Designing a nanobody against AtuR

A histidine, able both to stack against side chains and to form hydrogen bonds, sits on a helix at the target site, with a tyrosine and several arginines among its companions. The target is AtuR, a MerR family transcriptional regulator of citronellol degradation from Maricaulaceae, and the binder is a nanobody. Nothing here is measured in a laboratory: all structures and binding outcomes are computed.

Target sequence: MAQTSARTKAGEASETLYGIADLAAHFDISQRTIRFYEDKGLISPKRVGTQRIYTETDRQRLSLILRAKAIGSKLSEIRTFLELFGREGEGRERQLRYVIERTGEKIAELEDKRRQIDETLDELRIIHEGSKERLRKLKG

Starting nanobody: QVQLQESGGGLVQAGGSLRLSCAASGSISRFSDMGWYRQAPGKQREFVAISRIRGIGYAGSVKGRFTISRDNAKNTVYLQMNSLEPEDTAVYYCNVLEGMIDYWGQGTQVTVSA

In silico complex, binder last:
């Protein structure tokens, strides 16, 4: 019952299609940014006349692209992740080994940056409190 | 492996408000995208609002009237719908994108009467 109803209704009208403005709003990014990733071959809208129509797959890929970009991945690394994502069969072990290696390297890099940020914050807090103390002494 | 349960739909007069909830169970990370889509009879399903770890998005037709929020501790996403119009009448679907796998709820009916 539910399977039959979902299959009939969902299959007929379940696909979500995006124009460039809706996709941009979805991710709170500029339309230019979407076109940039299209130009780089990372998302591939369908063409209907003069319009670009983005699909669920394009939304999924863009979500992954933006997440990877936010953690500092290069465009080439993002392309590799997208090409390896969803692979099956004989290539799966190679995909997993690549992902483990690359994420491990990125984790170590980010942990290092976090430590540096923490050290800077500690120094700033000391300077801030020390400056307040010196100002108090000057006024008193 | 991810199950979604929407609630909060119903009948409301134009100008009124409703709050939708969607609780997700199963293997879902706090980095998933969680959001709302809607489908009116005879129309394609359309984007409404999305909550991502790094930001929130709204369709132009609902911006300023609808507010999405998320409670990661409960794996629940909410849609506060204010200033409802008859054109907002639709089945509202919860969506979770975990990695590149979409999960969809069964939907909850929202009907806005004139």
């Amino acid at each position: 019952m539910a399977q039959t109803s979902a299959r009939t209704k969902a299959g007929e009208a379940s696909e979500t299609l995006y124009g460039i403005a809706d996709l941009a709003a979805h991710f709170d990014i500029s339309q230019r940014t979407i076109r940039f990733y299209e130009d780089k071959g990372l998302i591939s809208p369908k063409r209907v006349g003069t319009q670009r129509i983005y699909t669920e797959t394009d939304r999924q890929r863009l979500s992954l692209i933006l997440r990877a970009k936010a953690i500092g991945s290069k465009l080439s690394e993002i392309r590799t992740f997208l090409e390896l994502f969803g692979r099956e069969g004989e290539g799966r072990e190679r995909q997993l080994r690549y992902v483990i290696e690359r994420t491990g390297e990125k984790i170590a890099e980010l942990e290092d940056k976090r430590r540096q940020i923490d050290e800077t914050l500690d120094e700033l807090r000391i300077i801030h409190e020390g400056s307040k103390e010196r100002l108090r002494k000057l006024k008193g | 492996q991810v199950q979604l349960q929407e609630s909060g739909g119903g009948l409301v007069q134009a100008g009124g408000s409703l709050r939708l909830s969607c609780a997700a169970s199963g293997s879902i990370s706090r980095f998933s995208d969680m959001g709302w889509y809607r489908q009116a009879p005879g129309k394609q399903r359309e984007f409404v609002a999305i909550s991502r770890i790094r930001g929130i998005g709204y369709a132009g037709s609902v911006k300023g009237r609808f507010t999405i929020s998320r409670d990661n501790a409960k794996n629940t996403v909410y849609l506060q719908m204010n200033s409802l119009e008859p054109e907002d009448t639709a089945v509202y679907y919860c969506n979770v994108l975990e990695g590149m796998i979409d999960y969809w709820g069964q939907g909850t009916q929202v009907t806005v009467s004139a």

Residues are numbered sequentially along each chain, without an antibody numbering scheme. Each round edits the running best, initially the starting nanobody, and is compared with it.

1. Q: What do Asp33Asn/Ile50Gln/Tyr58Phe do to the nanobody? A: It is predicted to bind far worse, with no reliable placement on the target. In CDR1, the original Asp33 forms a salt bridge with target Arg67 and a hydrogen bond to target Ser63; in CDR2, Ile50 rests against target His26 and Tyr58 grazes target Ala25. Removing a charge and making a greasy contact polar could each hurt.

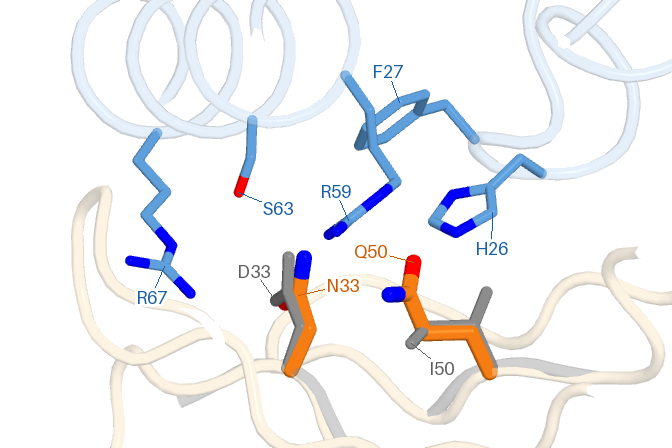
Asp33Asn and Ile50Gln on the earlier pose near target His26 and Arg67, with old side chains gray, new ones orange and target residues blue. In every panel, a dashed line is a polar contact in that particular model; the discussion ignores those that don't recur across predictions.

2. Q: How does Asp33Lys/Arg52Gly/Leu97Trp fare? A: The calculation strongly disfavors it and settles on no pose. Lysine would bring a positive charge toward target Arg67, glycine removes the CDR2 arginine that bonds to the backbone of target His26 and Phe27, and tryptophan adds bulk where CDR3 meets target Gln60. Any of these might be responsible.

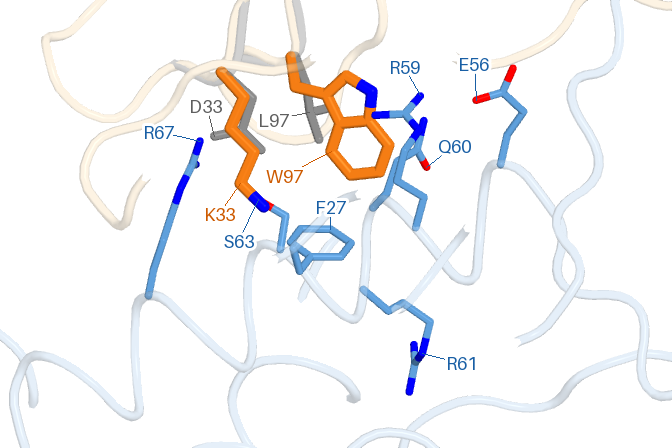
Leu97Trp and Asp33Lys on the earlier pose, near target Gln60, Ser63 and Arg67.

3. Q: What comes of Ile56Thr/Leu97Asp/Ile101Arg? A: Predicted binding is about the same, and the running best stands. Binder Asp97 trades packing on target Gln60 for a salt bridge with Arg59 and hydrogen bonds to Ser63 and Arg67. However, binder Arg101 lies near the like-charged target Arg92, and binder Arg45 loses its salt bridge to target Glu56, so gains and losses may cancel. Position 56 makes no lasting contact either way.

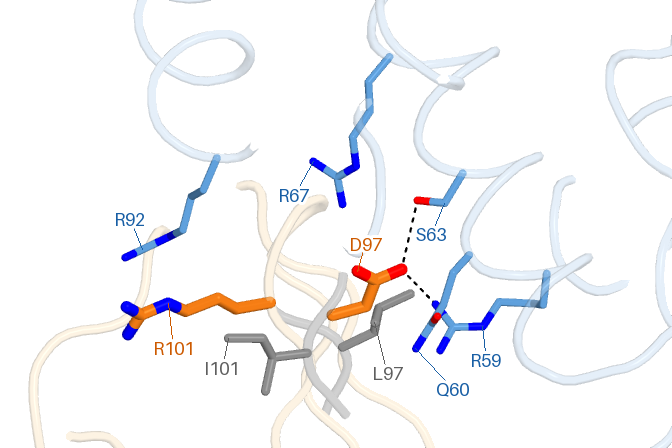
Leu97Asp and Ile101Arg with target Arg59, Ser63, Arg67 and Arg92.

4. Q: What happens with Asp33Trp/Arg54Gly/Asp102Lys? A: Much worse binding is predicted, and the complex has no dependable geometry. The edits remove the aspartates paired with target Arg67 and Arg59, along with binder Arg54's packing on target Ala70. Lys102 in CDR3 might suit target Glu56, but could be repelled by Arg59.

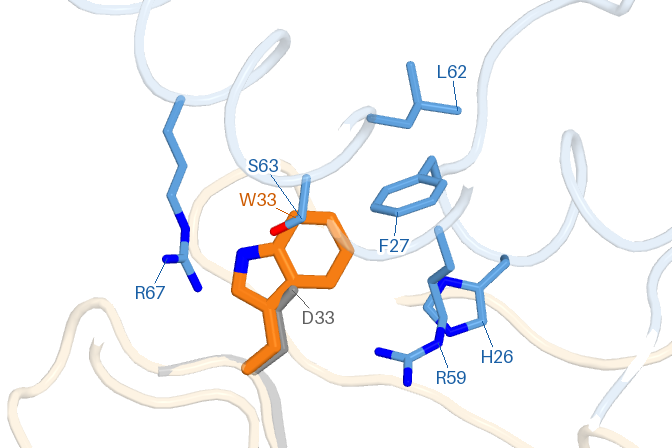
Asp33Trp on the earlier pose, among target His26, Phe27, Ser63 and Arg67.

5. Q: Where does Phe31Ile/Ile50Arg/Ile56Tyr lead? A: It is heavily disfavored by the calculation, which cannot place it with confidence. Binder Phe31 bonds to target Arg67 through its backbone, which isoleucine could also do, and Ile56 has no regular partner. A long, charged arginine at the snug contact with target His26 is a plausible, unproven cause.

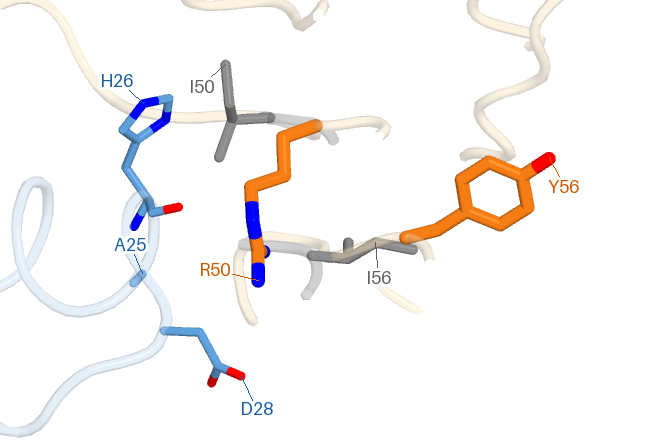
Ile50Arg and Ile56Tyr beside target Ala25, His26 and Asp28.

6. Q: What is the effect of Ser32Gln/Ile50Gln/Asp102Gln? A: The variant is predicted to bind far worse, and its pose is uncertain. Binder Ser32 only brushes target Arg67, whereas Asp102 has a salt bridge with target Arg59 that glutamine cannot keep. Position 50 also turns polar, as in rounds 1 and 5, hinting that target His26 prefers a nonpolar partner there.

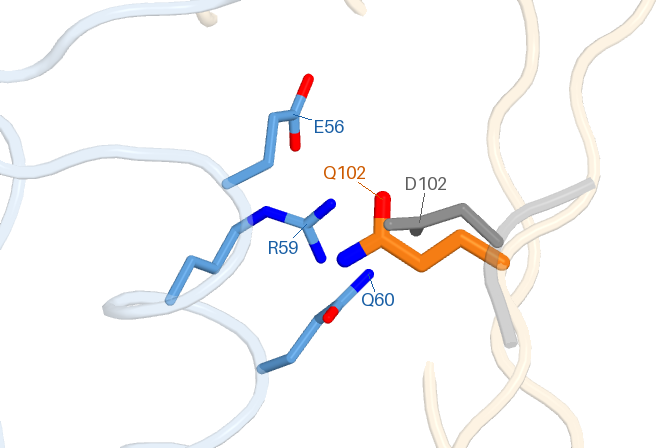
Asp102Gln on the earlier pose, with target Glu56, Arg59 and Gln60.

7. Q: What does Ile50Val do alone? A: It is predicted to bind better and becomes the running best. Valine, one carbon smaller, still lies against target His26, while the binder's framework Tyr37 loses its hydrogen bond to that histidine. The contacts do not explain the gain, though a smaller nonpolar group may fit more comfortably.

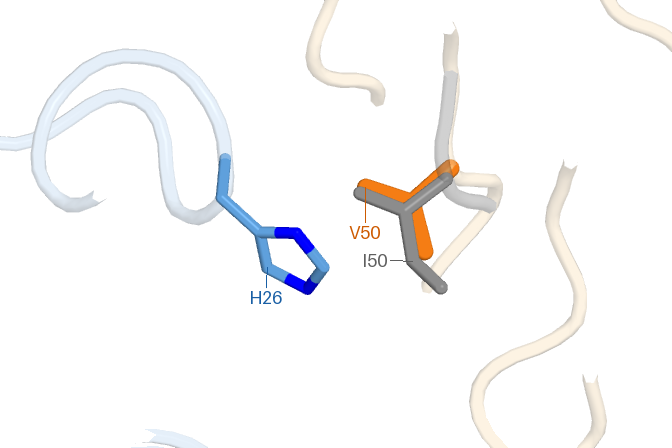
Ile50Val next to target His26.

8. Q: With Val50 in place, how does Phe31Gln/Arg54Ile/Gly57Ala compare? A: The calculation disfavors it by a wide margin. Binder Gln31 makes a backbone hydrogen bond to target Arg67, but Ile54 only skims target Leu66 and Ala70, where arginine lay against Ala70. Binder Ala57 stays marginal, like the glycine. The nanobody shifts and its Arg52 releases the backbone of target Phe27, suggesting a loosened CDR2.

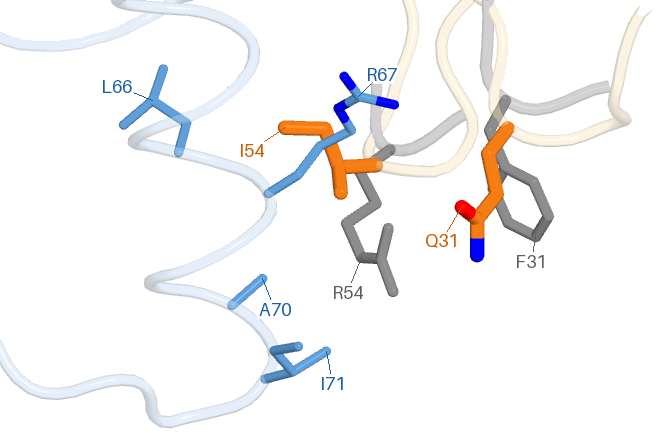
Arg54Ile and Phe31Gln near target Leu66, Arg67 and Ala70.

9. Q: What follows from Arg52His/Arg54Leu/Tyr58Leu? A: Predicted binding is worse. Binder His52 keeps arginine's packing and backbone hydrogen bond at target Phe27, Leu54 lies on target Leu66 instead of Ala70, and position 58 still just reaches target Ala25. Such similar contacts leave the decline unexplained, although the lost positive charge might matter near target Asp28.

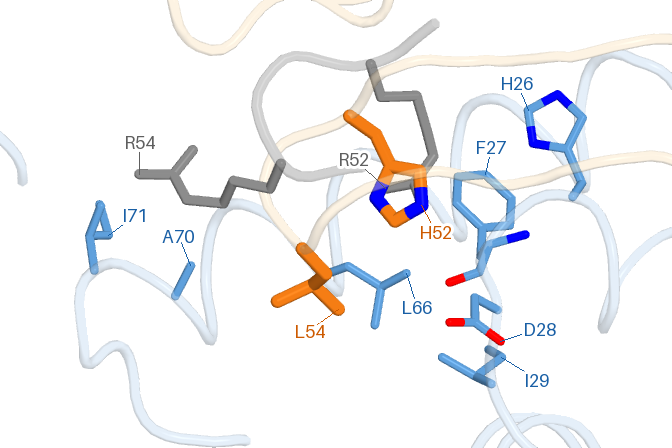
Arg52His and Arg54Leu with target Phe27, Asp28, Leu66 and Ala70.

10. Q: What does Met100Phe do by itself? A: The calculation shows no real preference, so methionine stays. In CDR3, it touches the target's Gln60, Arg61, Leu64 and Phe85; the ring instead meets the target's Leu64, Arg67, Ala68, Phe81 and Val99. That largely hydrophobic setting should suit it, but the pose moves, and hydrogen bonds from binder Asp33 to target Ser63 and binder Tyr37 to target Tyr18 disappear, perhaps offsetting any benefit.

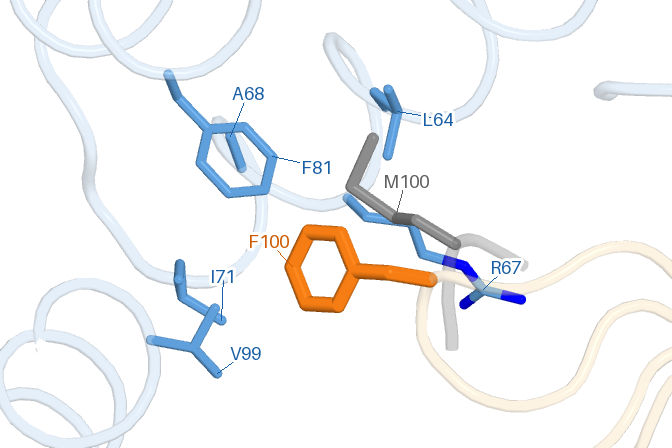
Met100Phe near target Leu64, Phe81 and Val99, with the old binder laid onto the new pose.

11. Q: How is Gly57Arg/Met100Asp/Asp102Asn judged? A: It is predicted to bind much worse, and no convincing pose emerges. Aspartate would put a charge where methionine lies against target Leu64 and Phe85, which is probably costly. Binder position 102 also loses the charge that pairs with target Arg59, and arginine could crowd the spot where glycine grazes target Ala25 and His26.

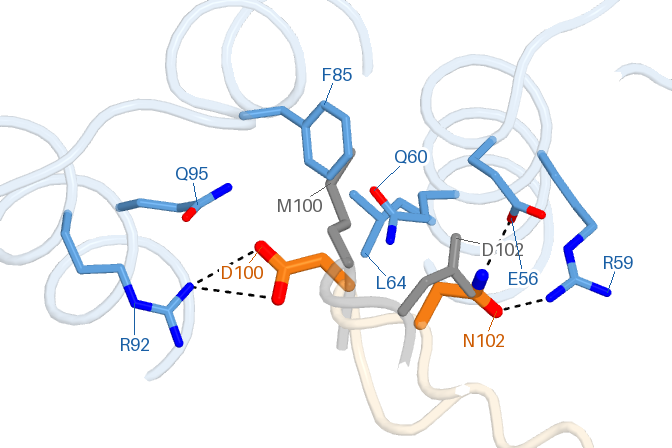
Met100Asp and Asp102Asn with target Glu56, Arg59, Leu64 and Phe85.

12. Q: What results from Phe31Ile/Asp33Tyr/Gly99Leu? A: The calculation favors it, and all three edits enter the running best. The pose shifts, and binder position 33 leaves target Ser63 to pack against and hydrogen-bond with target His26, as binder Tyr37 now does too. In CDR3, Leu99 gains a backbone hydrogen bond to target Arg92, while Ile31 has no stable contact. Aromatic rings around the histidine may help, but no edit is isolated.

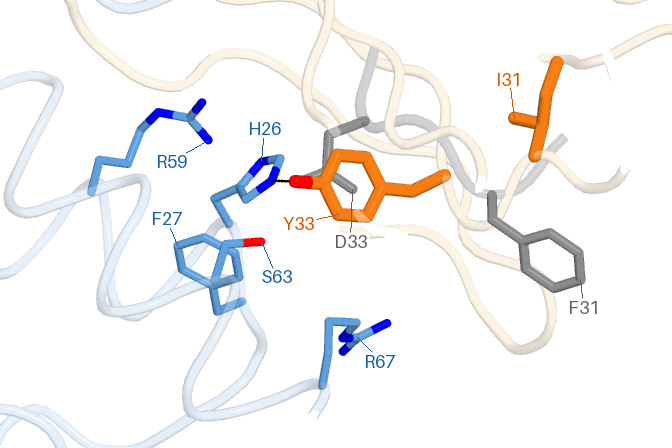
Asp33Tyr and Phe31Ile with target His26, Phe27, Ser63 and Arg67.

13. Q: On this new background, what do Ser32Met/Arg52Asn/Ile101Leu bring? A: Far worse binding is predicted. Binder Arg52 bonds to the backbone of target Ala25 and His26 and lies against Asp28; the shorter asparagine holds none of these, a likely source of the loss. Binder Met32 finds no partner, Leu101 keeps isoleucine's contact with target Arg92, and in the altered pose binder Trp104 leaves target Tyr18.

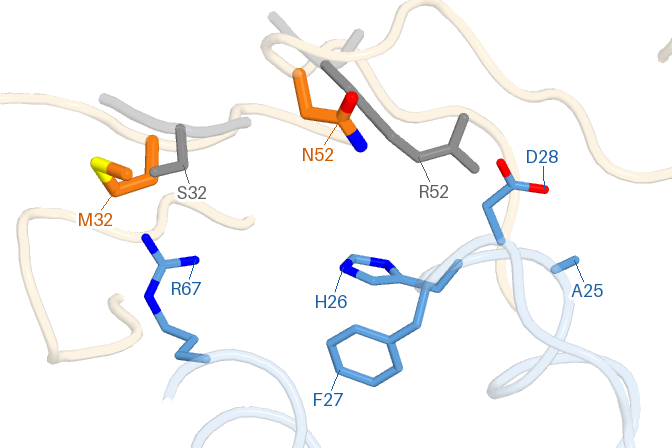
Arg52Asn and Ser32Met near target Ala25, His26, Asp28 and Arg67.

14. Q: How does Met100Phe/Ile101Asp/Asp102Asn turn out? A: It is predicted to bind better and is carried forward as the running best. In a shifted pose, binder Phe100 nestles among the target's Phe81, Arg92, Gln95 and Leu96, while Asp101 gives up isoleucine's contact with Arg92. Binder Asn102 exchanges the salt bridge to target Arg59 for hydrogen bonds to both Glu56 and Arg59, as a neutral amide can between opposite charges. Binder Ile31 also engages target Arg67. Phe100 alone changes little in round 10, and Asn102 belongs to the disfavored set of round 11, so context appears to matter.

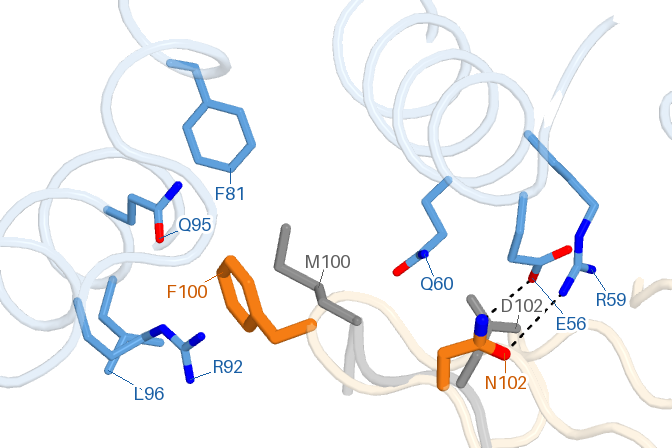
Met100Phe and Asp102Asn with target Glu56, Arg59, Phe81 and Leu96, the old binder laid onto the new pose.

15. Q: What do Asn95Gly/Leu97Pro/Phe100Ile do to CDR3? A: The set is strongly disfavored by the calculation. Glycine loses binder Asn95's hydrogen bond to target Arg59, though Pro97 still leans on that arginine. Binder Ile100 retains only target Arg92, leaving Phe81, Gln95 and Leu96. The pose moves and binder Ile31 parts from target Arg67. Reduced packing and a reshaped loop may both contribute.

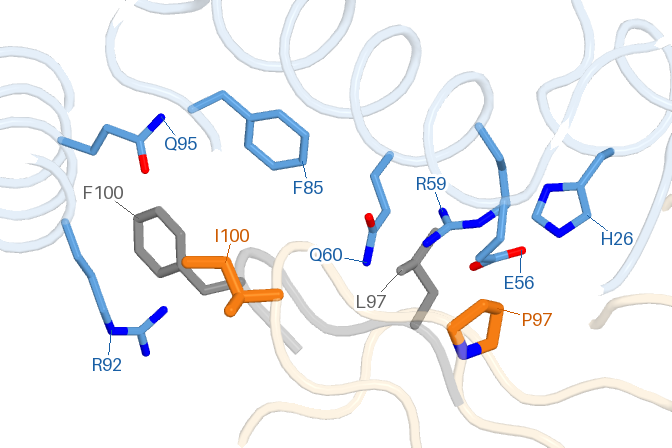
Phe100Ile and Leu97Pro near target Arg59, Arg92 and Gln95.

16. Q: What is the verdict on Tyr33Thr/Leu97Gln/Phe100Met? A: The variant is predicted to bind worse. Binder Thr33 loses tyrosine's packing on target His26 and Phe27, and Met100 keeps target Arg92, Gln95 and Leu96 but misses Phe81. Binder Gln97 adds a hydrogen bond to target Arg59, while Tyr37 loses its own as the pose shifts. The missing ring contacts seem to outweigh the polar gains.

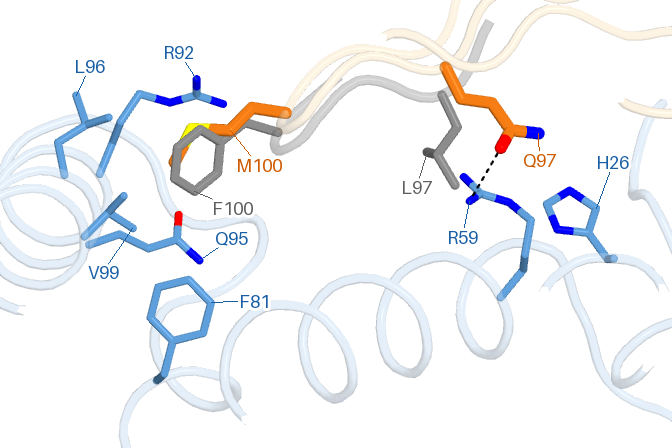
Phe100Met and Leu97Gln with target Arg59, Phe81, Arg92 and Leu96.

17. Q: How does Arg52Leu/Gly57Thr/Phe100Tyr compare? A: Predicted binding is far worse, with no trustworthy pose. Leucine's side chain cannot make binder Arg52's hydrogen bonds to the target backbone, threonine adds bulk near target Ala25, and tyrosine brings a hydroxyl toward target Phe81 and Leu96. Their separate effects are unknown.

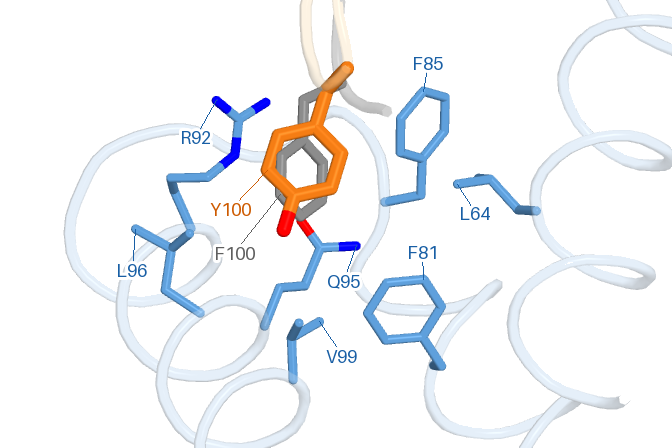
Phe100Tyr on the earlier pose, among target Phe81, Arg92, Gln95 and Leu96.

18. Q: What happens with Ser32Asn/Phe100Arg/Asn102His? A: The calculation sharply disfavors it and leaves its placement unresolved. Binder Ser32 has little contact to lose, but Arg100 would put a positive charge into a partly greasy patch beside target Arg92. Histidine may also fail to reproduce binder Asn102's bonds to target Glu56 and Arg59.

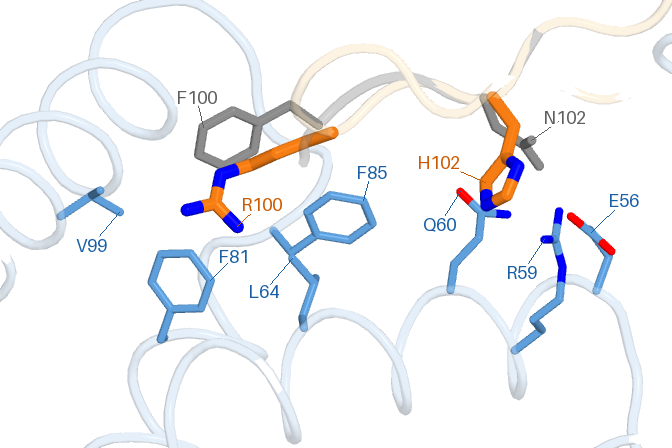
Phe100Arg and Asn102His on the earlier pose, near target Glu56, Arg59 and Phe81.

The best design overall comes from round 14 and carries Phe31Ile/Asp33Tyr/Ile50Val/Gly99Leu/Met100Phe/Ile101Asp/Asp102Asn. It is predicted to bind far better than the start, with a confidently modelled interface.

Final nanobody: QVQLQESGGGLVQAGGSLRLSCAASGSISRISYMGWYRQAPGKQREFVAVSRIRGIGYAGSVKGRFTISRDNAKNTVYLQMNSLEPEDTAVYYCNVLELFDNYWGQGTQVTVSA

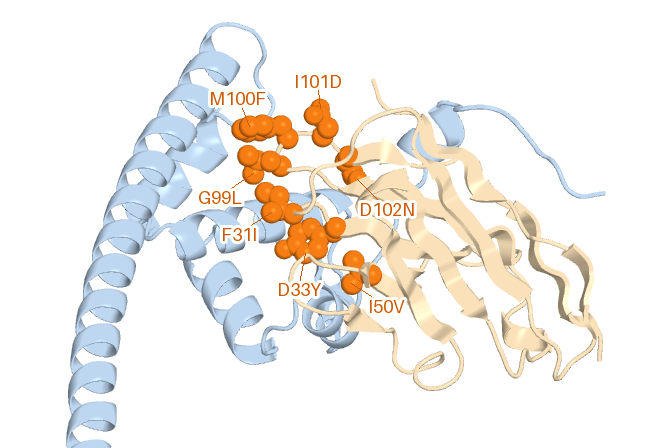
The final complex, with the target pale blue, the binder pale orange and side chains that differ from the start as orange spheres.

What does AtuR want from a binder? Around target His26, the predictions favor the binder's Tyr33 and a small nonpolar Val50, supported by framework Tyr37 and Phe47, which also cover target Tyr18. They favor Arg52 reaching the backbone of target Ala25 and His26; every set replacing it is disfavored. In CDR3, they favor Phe100 against target Phe81 and Leu96, with Leu99 against target Leu64 and Arg67, an arginine that binder Ile31 also holds. Target Arg59 is met by the binder's Leu97 and the neutral amides Asn95 and Asn102, the latter also bonding to target Glu56.

The predictions argue against polar or charged side chains at binder position 50, charge at 100, and shortening Arg52. Those cautions rest on combined edits, and Val50 is the only improvement shown in isolation.